# A nanobody on a bacterial TIR domain

The surface this nanobody covers is mostly helical, a mixture of aromatic and aliphatic side chains with lysines and other polar groups. It belongs to a TIR domain from Firmicutes bacterium CAG:582. Every structure and change in binding described here is computed, not measured.

Target sequence: MKERYVIEFYNHTKKDFDDVWNIEHDYLEPETISSVEQVMIWDRKNRDIHIFVRDAIFDCVVGEMTLLPLTDKQFTDFMKNELSDTELNYKSLESYEDNNTYNLLISAVAVDKKYRDDKLVLSYLLKGINKKINDLMNRGIKFKNMCAEGQTLDGQKFIKNFLNLKEKCITKEGYKLYSFDDEKDFFKWYKKFPVYIEEYDRRKS

Starting nanobody: QVQLVESGGGLVQVGGSLRLSCVVSGSLFFLFVVGWYRQAPGKRREMVADINMFGTTDYAGSVKGRFTISRDNAKKTSYLQMNNVKPEDTGVYYCRLTLFTDYWGQGTQVTVSS

Computed backbone of the complex, before any changes:
């Protein structure tokens, strides 16, 4: 039996990015949404940043997560509200290099409103982020912290409940900035993740 | 689809202990934030404790240090251990599961007697 939902890490099409752009407009303020052209430029620079969930029946992307590697300076600037993900271009977006250490910015997380009660879409996104981070670490990539900006109540709930990040400050627009306190919190989060996802895969029906 | 059954309520003396259980049917229990809420007669339902999929907990100030929330994902169960109970802990205790939609149990009565 073919799975209805598919996690996709690579080979994203323009239509896939159009689907994502539409989903983001249901969740994010328009001025904070990167253009389809911009996110496709990001995808060409670093193929390891976009995670999509496709509804294979309707052939559309219905959930997404975008993970941007940050240097320590970029992380610090983001947490001071002095850097926005929309300001990252082809040159300033990091590519992953073995044995280098990065911080992760979760620049977007969204599930199509029609699919929010479908727990499978969320579970596939969480499985996808775990698999991506695990694969990168197996390549020799190192991580020390994670950050995100919660613009909406639902985004803030996702960040708190599924990324386990802590609120650090509020921007003048009223957006909340989140991170771990330190690297120990990152590894606590990471270590618990695969056990729960594997148990789900065995028990879904 | 998702059903919650609380148990373990009853009469307990001031200073005593009681353990509440919330057993959940349905798939994907591990994704939910599990919460315990309580409602005293004539009062609003208030948060007591919650626990996310990573085991991170939050407590109301009035119960911190006395109550402990936990979860067992294999058994699809959450527990609320109530220690050193006080008369103000009297009320109906509800299990809440939340993801995008909230699911509530029927509640279990806790009565603290002096």
């Amino acid at each position: 039996m073919k799975e209805r939902y598919v996690i996709e890490f690579y080979n994203h099409t323009k239509k896939d990015f159009d689907d994502v752009w539409n989903i983001e407009h249901d969740y994010l303020e328009p001025e904070t949404i990167s253009s389809v052209e911009q996110v496709m430029i990001w995808d060409r620079k670093n193929r390891d940043i976009h995670i999509f969930v496709r509804d294979a029946i309707f052939d559309c992307v219905v959930g997404e997560m975008t993970l941007l590697p940050l240097t320590d300076k970029q992380f610090t600037d983001f947490m001071k509200n002095e850097l926005s993900d929309t300001e990252l271009n082809y040159k300033s977006l990091e590519s992953y290099e073995d044995n280098n250490t990065y911080n992760l910015l979760i620049s977007a997380v969204a599930v199509d409103k029609k699919y929010r009660d479908d727990k499978l879409v969320l579970s596939y996104l969480l499985k996808g982020i775990n698999k991506k981070i695990n694969d990168l670490m197996n390549r020799g990539i190192k991580f020390k912290n994670m950050c995100a900006e919660g613009q909406t109540l639902d985004g803030q709930k996702f960040i708190k409940n599924f990324l386990n990040l802590k609120e650090k400050c509020i921007t003048k627009e009223g957006y909340k900035l989140y991170s771990f306190d330190d690297e120990k919190d990152f590894f606590k989060w990471y270590k618990k993740f695969p056990v729960y996802i594997e148990e789900y895969d065995r028990r879904k029906s | 689809q998702v059903q919650l059954v609380e148990s373990g309520g009853g009469l307990v003396q001031v200073g005593g202990s009681l353990r509440l259980s919330c057993v959940v049917s349905g798939s994907l229990f591990f994704l939910f934030v599990v919460g315990w809420y309580r409602q005293a007669p004539g009062k609003r339902r208030e948060m007591v404790a919650d626990i996310n999929m990573f085991g991170t907990t939050d407590y109301a100030g009035s119960v911190k240090g006395r109550f402990t929330i936990s979860r067992d994902n294999a058994k699809k169960t959450s527990y609320l251990q109530m220690n050193n109970v006080k008369p103000e802990d009297t009320g109906v205790y509800y299990c809440r599961l939340t993801l995008f939609t909230d699911y509530w149990g029927q509640g279990t009565q806790v009565t603290v007697s002096s």

Numbering runs sequentially along each chain, without an antibody scheme. Mutations are always in the nanobody, whose binding loops are CDR1, CDR2 and CDR3. Each design modifies the current lead, initially the starting nanobody.

## Leucine 28 to isoleucine, threonine 56 to isoleucine

How do isoleucines fare in CDR1 and CDR2?

Predicted binding is much weaker, and no reliable pose emerges. Leu28 normally rests against the target's Lys119 and Tyr200, while Thr56 hydrogen-bonds to target Asn164. Isoleucine cannot supply that bond, though either mutation could be responsible.

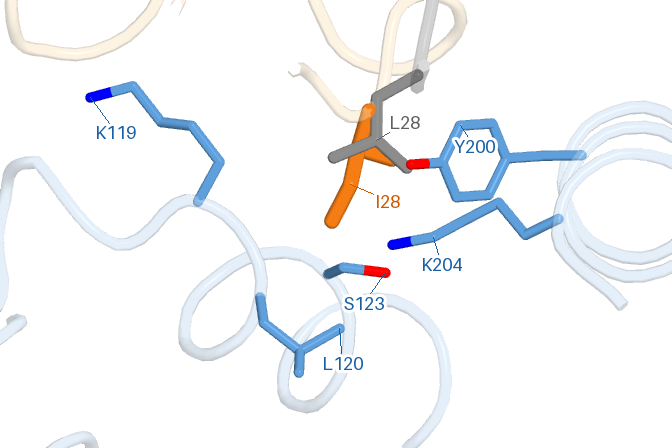
Leucine 28 to isoleucine near Lys119 and Tyr200, with the old side chain gray, the new orange and target residues blue. Only one of the repeated predictions is pictured each time, with dashes for its possible hydrogen bonds; only those that persist from model to model count as bonds in the text.

## Leucine 31 to glutamine, phenylalanine 100 to glutamate

What happens when CDR1 and CDR3 become more polar?

This is a far poorer predicted binder, with no dependable placement. Leu31 grazes the target's Leu126 and Phe162, among others, and Phe100 lies against target Arg116. Losing nonpolar surface may outweigh any attraction between glutamate and arginine.

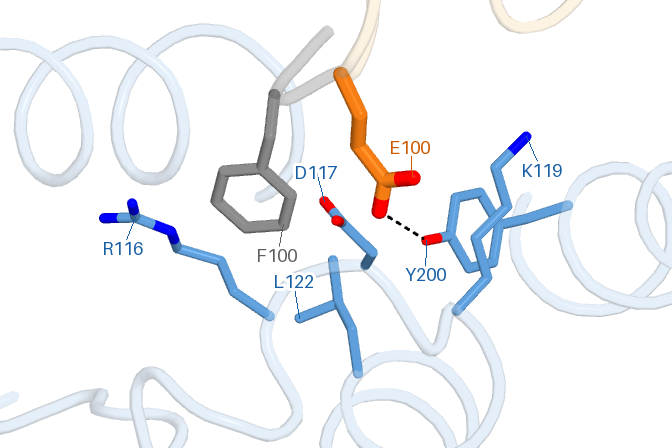
Phenylalanine 100 to glutamate near Arg116 and Leu122.

## Phenylalanine 30 to tyrosine, phenylalanine 32 to tyrosine

Do two added hydroxyls in CDR1 matter?

Predicted binding is essentially unchanged, and the current lead stays. Tyr30 keeps the packing against target Tyr196 and Tyr200. Tyr32 still touches target Lys119 and adds a hydrogen bond to it, without evident benefit.

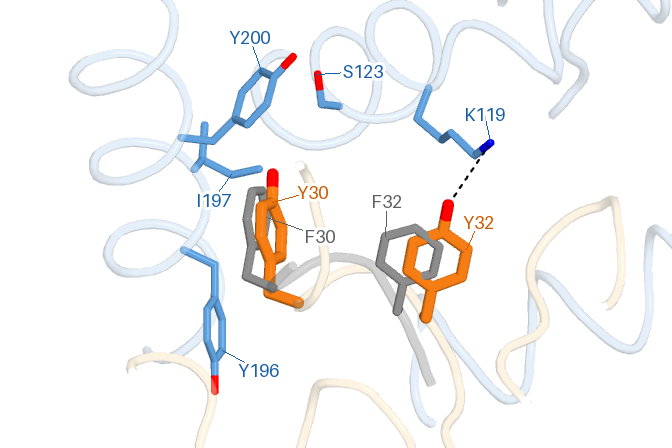
Phenylalanines 30 and 32 to tyrosine near Lys119, Tyr196 and Tyr200.

## Phenylalanine 54 to leucine, glycine 55 to glutamate

What comes of changing these CDR2 neighbors?

The pair is predicted to boost binding and gives the new current lead. Leu54 gives up the ring's contacts with target Phe162 and Trp189, but keeps Asn164, Lys192 and Phe193 and reaches Tyr196. Glu55 packs against and hydrogen-bonds to that same tyrosine, which glycine did not touch. These gains may offset Phe30 leaving Tyr196 and Thr101 losing its bond to target Asp117.

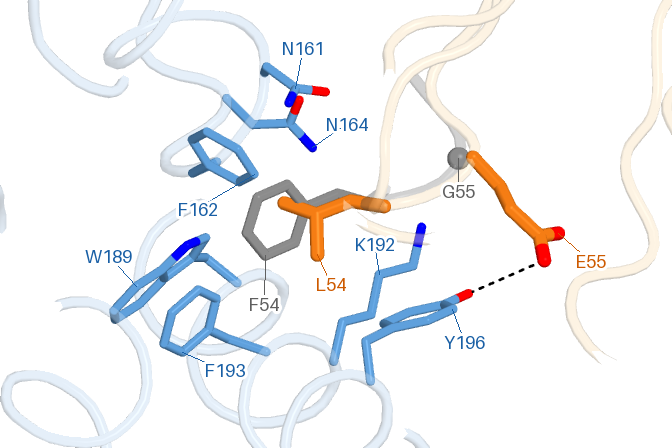
Phenylalanine 54 to leucine and glycine 55 to glutamate near Phe193 and Tyr196.

## Leucine 31 to serine, leucine 54 to glutamine

What if leucines in CDR1 and CDR2 turn polar?

Predicted binding is far weaker, and the pose is uncertain. In the current lead, Leu31 meets target Phe162 and Leu54 meets Phe193 and Tyr196. Polar replacements probably suit these rings less well.

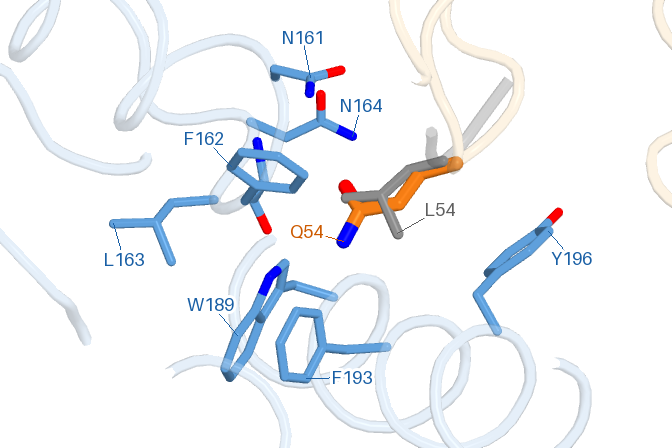
Leucine 54 to glutamine, overlaid on the earlier pose, near Phe193 and Tyr196.

## Phenylalanine 30 to alanine, glutamate 55 to aspartate

How do shorter side chains fare in CDR1 and CDR2?

They are predicted to diminish binding sharply, leaving no convincing pose. Alanine probably cannot replace Phe30's ring against target Tyr200, and aspartate may alter Glu55's fit with target Tyr196.

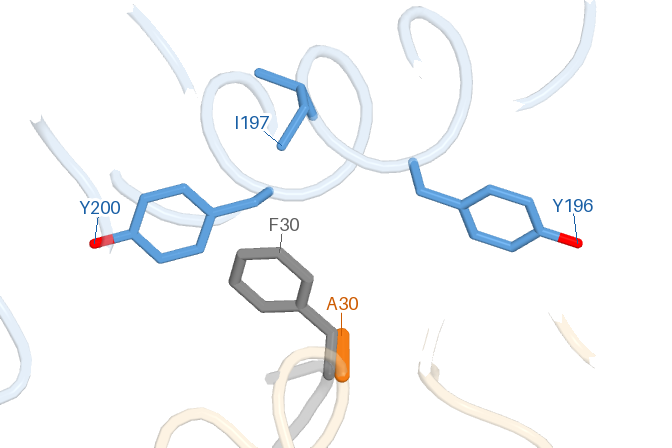
Phenylalanine 30 to alanine, overlaid on the earlier pose, near Tyr196 and Tyr200.

## Leucine 28 to phenylalanine, phenylalanine 30 to tyrosine

What does a more aromatic CDR1 do?

It makes a better predicted binder, which becomes the current lead. Phe28 keeps target Lys119 and trades Tyr200 for Leu120, while Tyr30 stays on Tyr200. Elsewhere, Thr98 gains contact with target Lys157 and Leu54 stops packing against Lys192. Since Tyr30 appeared in an earlier neutral design, Phe28's broad nonpolar face is the likelier contributor.

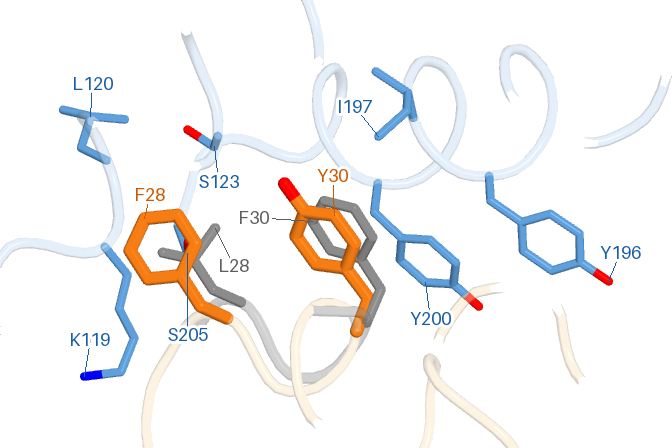
Leucine 28 to phenylalanine and phenylalanine 30 to tyrosine near Lys119, Leu120 and Tyr200.

## Methionine 53 to tyrosine, leucine 54 to glutamine

How does CDR2 respond to polar groups here?

Predicted binding is much weaker. Met53 nestles among the target's Phe162, Phe193, Tyr196 and Ile197, and Tyr53 loses the last two. Gln54 leaves Phe193 and Tyr196. Both form new hydrogen bonds, which apparently cannot make up for the lost hydrophobic fit.

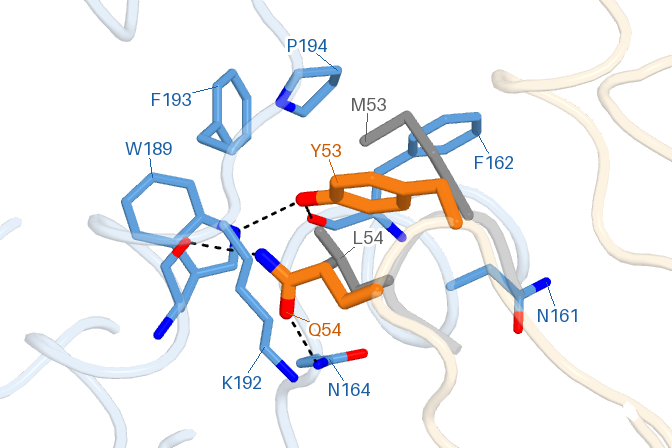
Methionine 53 to tyrosine and leucine 54 to glutamine near Phe162 and Phe193.

## Phenylalanine 28 to tyrosine, glutamate 55 to aspartate

What follows from conservative swaps in CDR1 and CDR2?

The design is a poorer predicted binder. Tyr28 retains target Lys119 and Leu120, and Asp55 both touches and hydrogen-bonds to target Tyr196. Thr98 loses target Lys157, but the contacts offer no clear explanation.

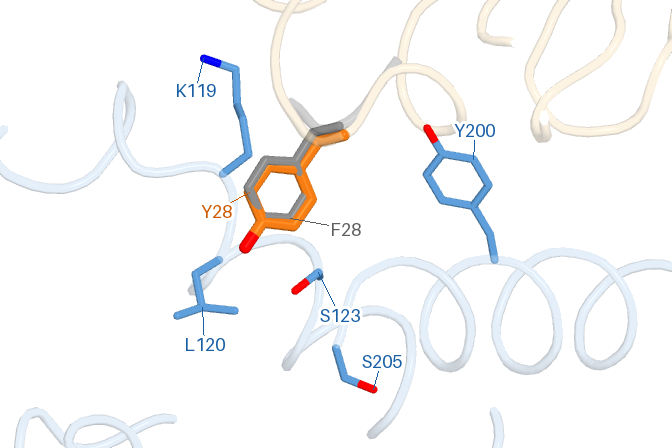
Phenylalanine 28 to tyrosine near Lys119 and Leu120.

## Tyrosine 30 to phenylalanine, asparagine 52 to glutamine

What if CDR1 loses a hydroxyl and CDR2 gains a methylene?

This is predicted to diminish binding greatly. Phe30 still meets target Tyr200, as in earlier leads. Asn52, however, hydrogen-bonds to the target's Asn164 and the backbone of Lys160 and Asn161, whereas Gln52 only brushes them. The longer amide probably misfits this network.

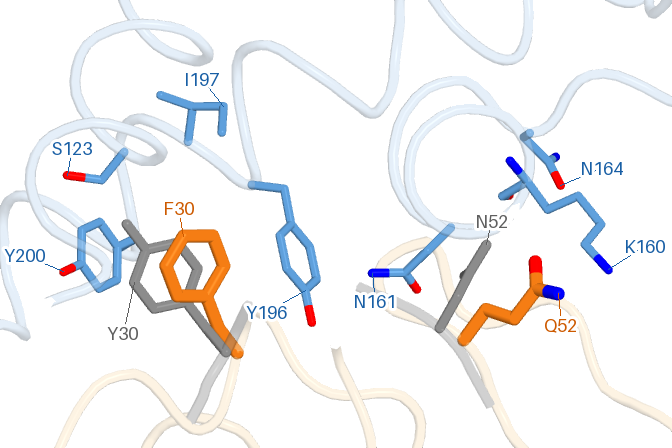
Tyrosine 30 to phenylalanine and asparagine 52 to glutamine near Lys160, Asn161, Asn164 and Tyr200.

## Phenylalanine 32 to isoleucine, leucine 99 to isoleucine

Are these hydrophobic residues in CDR1 and CDR3 interchangeable with isoleucine?

The result is a far poorer predicted binder, without a trustworthy pose. Both original residues lean on target Lys119, and Leu99 also reaches Leu122 and Phe162. Isoleucine branches close to the backbone and may have the wrong shape at either site.

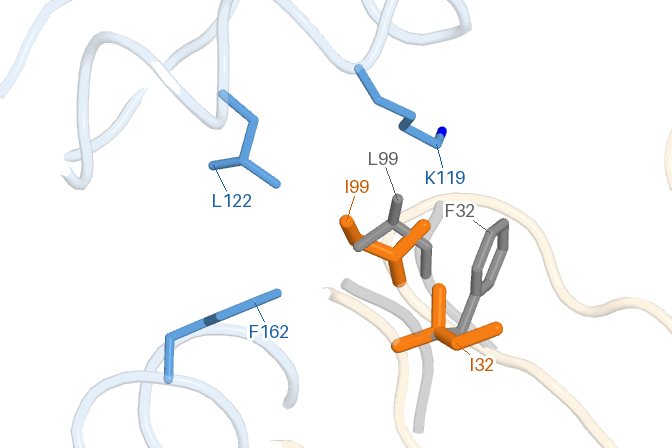
Phenylalanine 32 and leucine 99 to isoleucine near Lys119, Leu122 and Phe162.

## Tyrosine 30 to leucine, leucine 54 to tyrosine

What if CDR1 and CDR2 exchange these side chains?

Predicted binding is far weaker. The pose shifts, with Leu30 touching target Glu199 instead of Tyr200. Tyr54 hydrogen-bonds to the backbone of target Phe162, but both it and Met53 lose Phe193, and Asn52 loses Asn161. The exchange seems to unseat CDR2.

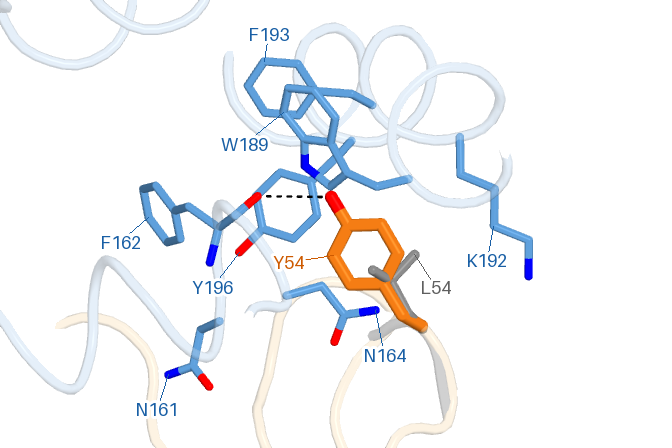
Leucine 54 to tyrosine near Phe162 and Phe193, with the old binder overlaid on the new pose.

## Leucine 99 to alanine, aspartate 102 to glutamate

How does CDR3 take one smaller and one longer residue?

Predicted binding is weaker. Ala99 keeps target Lys119 but no longer reaches Leu122 or Phe162, probably leaving a hydrophobic gap. Asp102's faint contact with target Lys157 disappears with glutamate.

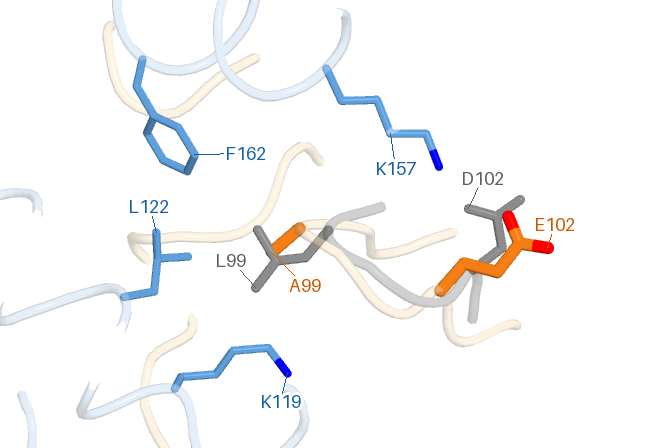
Leucine 99 to alanine and aspartate 102 to glutamate near Leu122, Lys157 and Phe162.

## Valine 34 to proline, threonine 98 to aspartate

What do a CDR1 proline and a CDR3 acid bring?

Predicted binding is stronger, and this design becomes the current lead. Asp98 keeps threonine's packing against target Lys157 and adds a salt bridge. Leu99's backbone also bonds to that lysine, although the nanobody's like-charged Arg96 now sits nearby. Charge pairing plausibly explains the gain, but Pro34, which like valine makes no lasting target contact, could help indirectly.

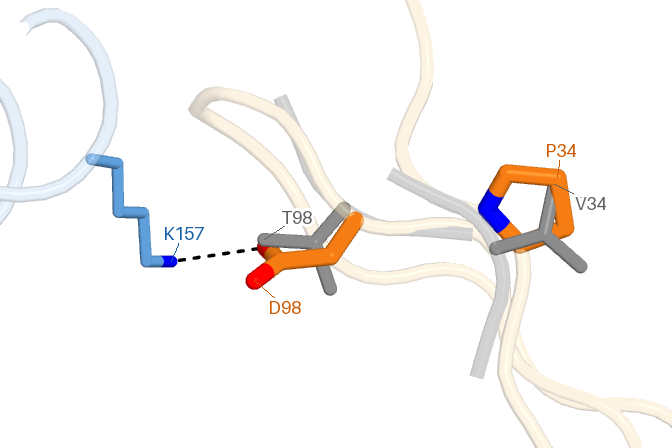
Valine 34 to proline and threonine 98 to aspartate, with Lys157.

## Leucine 31 to valine, threonine 56 to asparagine

Do modest changes in CDR1 and CDR2 register?

They make a much poorer predicted binder. Residue 31 moves from target Leu122 to Phe162, and Asn56 touches target Asn164 without threonine's hydrogen bond. Leu99's bond to target Lys157 also goes, suggesting a wider disturbance.

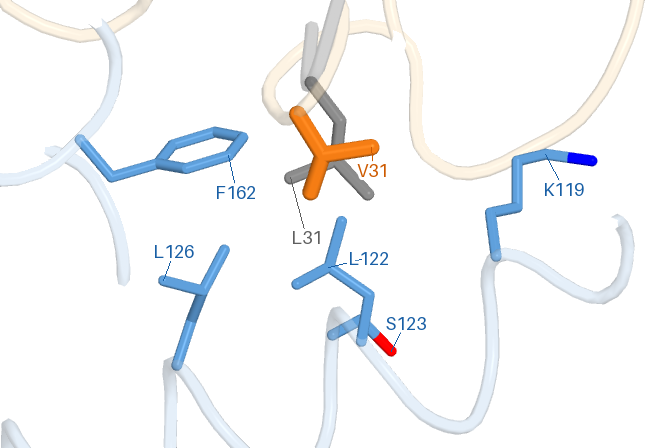
Leucine 31 to valine near Leu122 and Phe162.

## Phenylalanine 100 to isoleucine, threonine 101 to tyrosine

What if CDR3's aromatic ring moves one position along?

The mutations are predicted to diminish binding heavily. Phe100 spans the target's Arg116, Leu122 and Asp154, whereas Ile100 keeps only Arg116. Tyr101 gains packing and a hydrogen bond with target Asp117, apparently too little to compensate, and residues 54 and 55 lose target Tyr196.

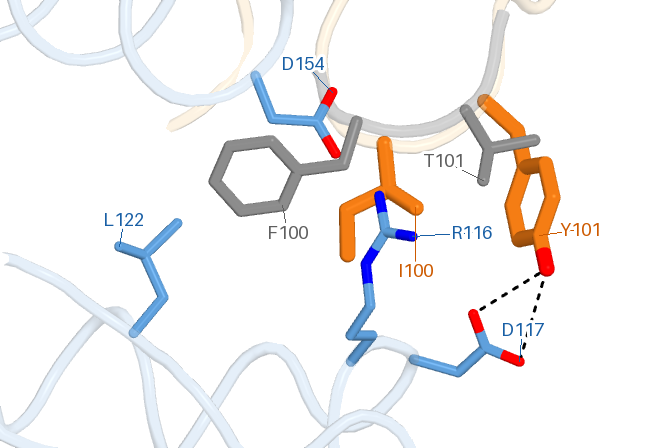
Phenylalanine 100 to isoleucine and threonine 101 to tyrosine near Arg116, Asp117, Leu122 and Asp154.

## Leucine 31 to asparagine, valine 33 to isoleucine

How does CDR1 handle an amide and extra bulk?

Predicted binding is much weaker, with no credible pose. Asparagine is probably a poor substitute for Leu31 against target Leu122, and isoleucine may crowd target Asn161, where Val33 sits.

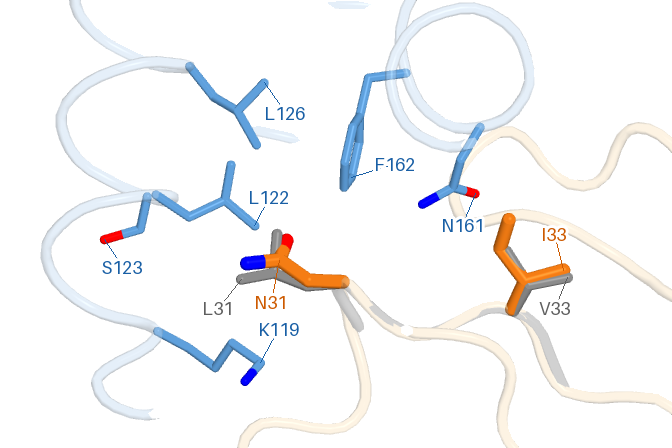
Leucine 31 to asparagine and valine 33 to isoleucine, overlaid on the earlier pose, near Leu122 and Asn161.

## What this target wants

The best design carries Phe28, Tyr30, Pro34, Leu54, Glu55 and Asp98. It is a far better predicted binder than the starting nanobody, with a confidently modelled interface.

Final nanobody: QVQLVESGGGLVQVGGSLRLSCVVSGSFFYLFVPGWYRQAPGKRREMVADINMLETTDYAGSVKGRFTISRDNAKKTSYLQMNNVKPEDTGVYYCRLDLFTDYWGQGTQVTVSS

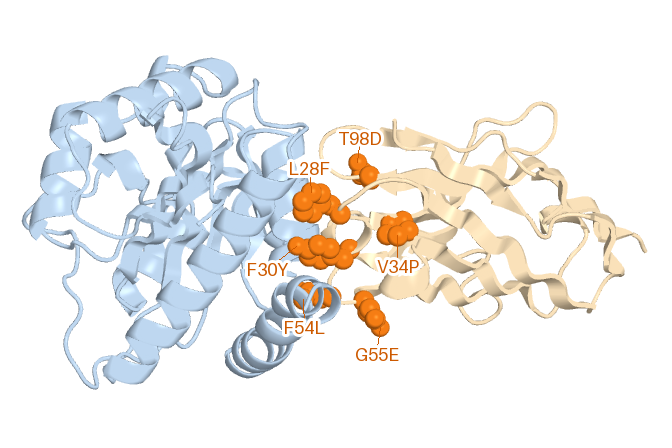
The final complex, with the target pale blue, the binder pale orange and mutated side chains as orange spheres.

Because mutations came in pairs, individual preferences are inferences. In CDR1, the predictions favor phenylalanine at 28 against target Lys119 and Leu120, aromatic rings at 30 and 32 against Tyr200 and Lys119, and leucine at 31 against Leu122.

In CDR2, they favor Met53 and Leu54 on the target's aromatic cluster around Phe193, with Glu55 beside Tyr196. Asn52 and Thr56 provide short polar groups that hydrogen-bond to target Asn164.

In CDR3, they favor Leu99 and Phe100 over target Leu122, and aspartates at 98 and 102, both forming salt bridges with Lys157 in the final model.

The predictions argue against polar or smaller residues at 31, glutamine or tyrosine at 54, nonaromatic residues at 30 and 100, a longer amide at 52, and trading close hydrophobic packing for extra hydrogen bonds.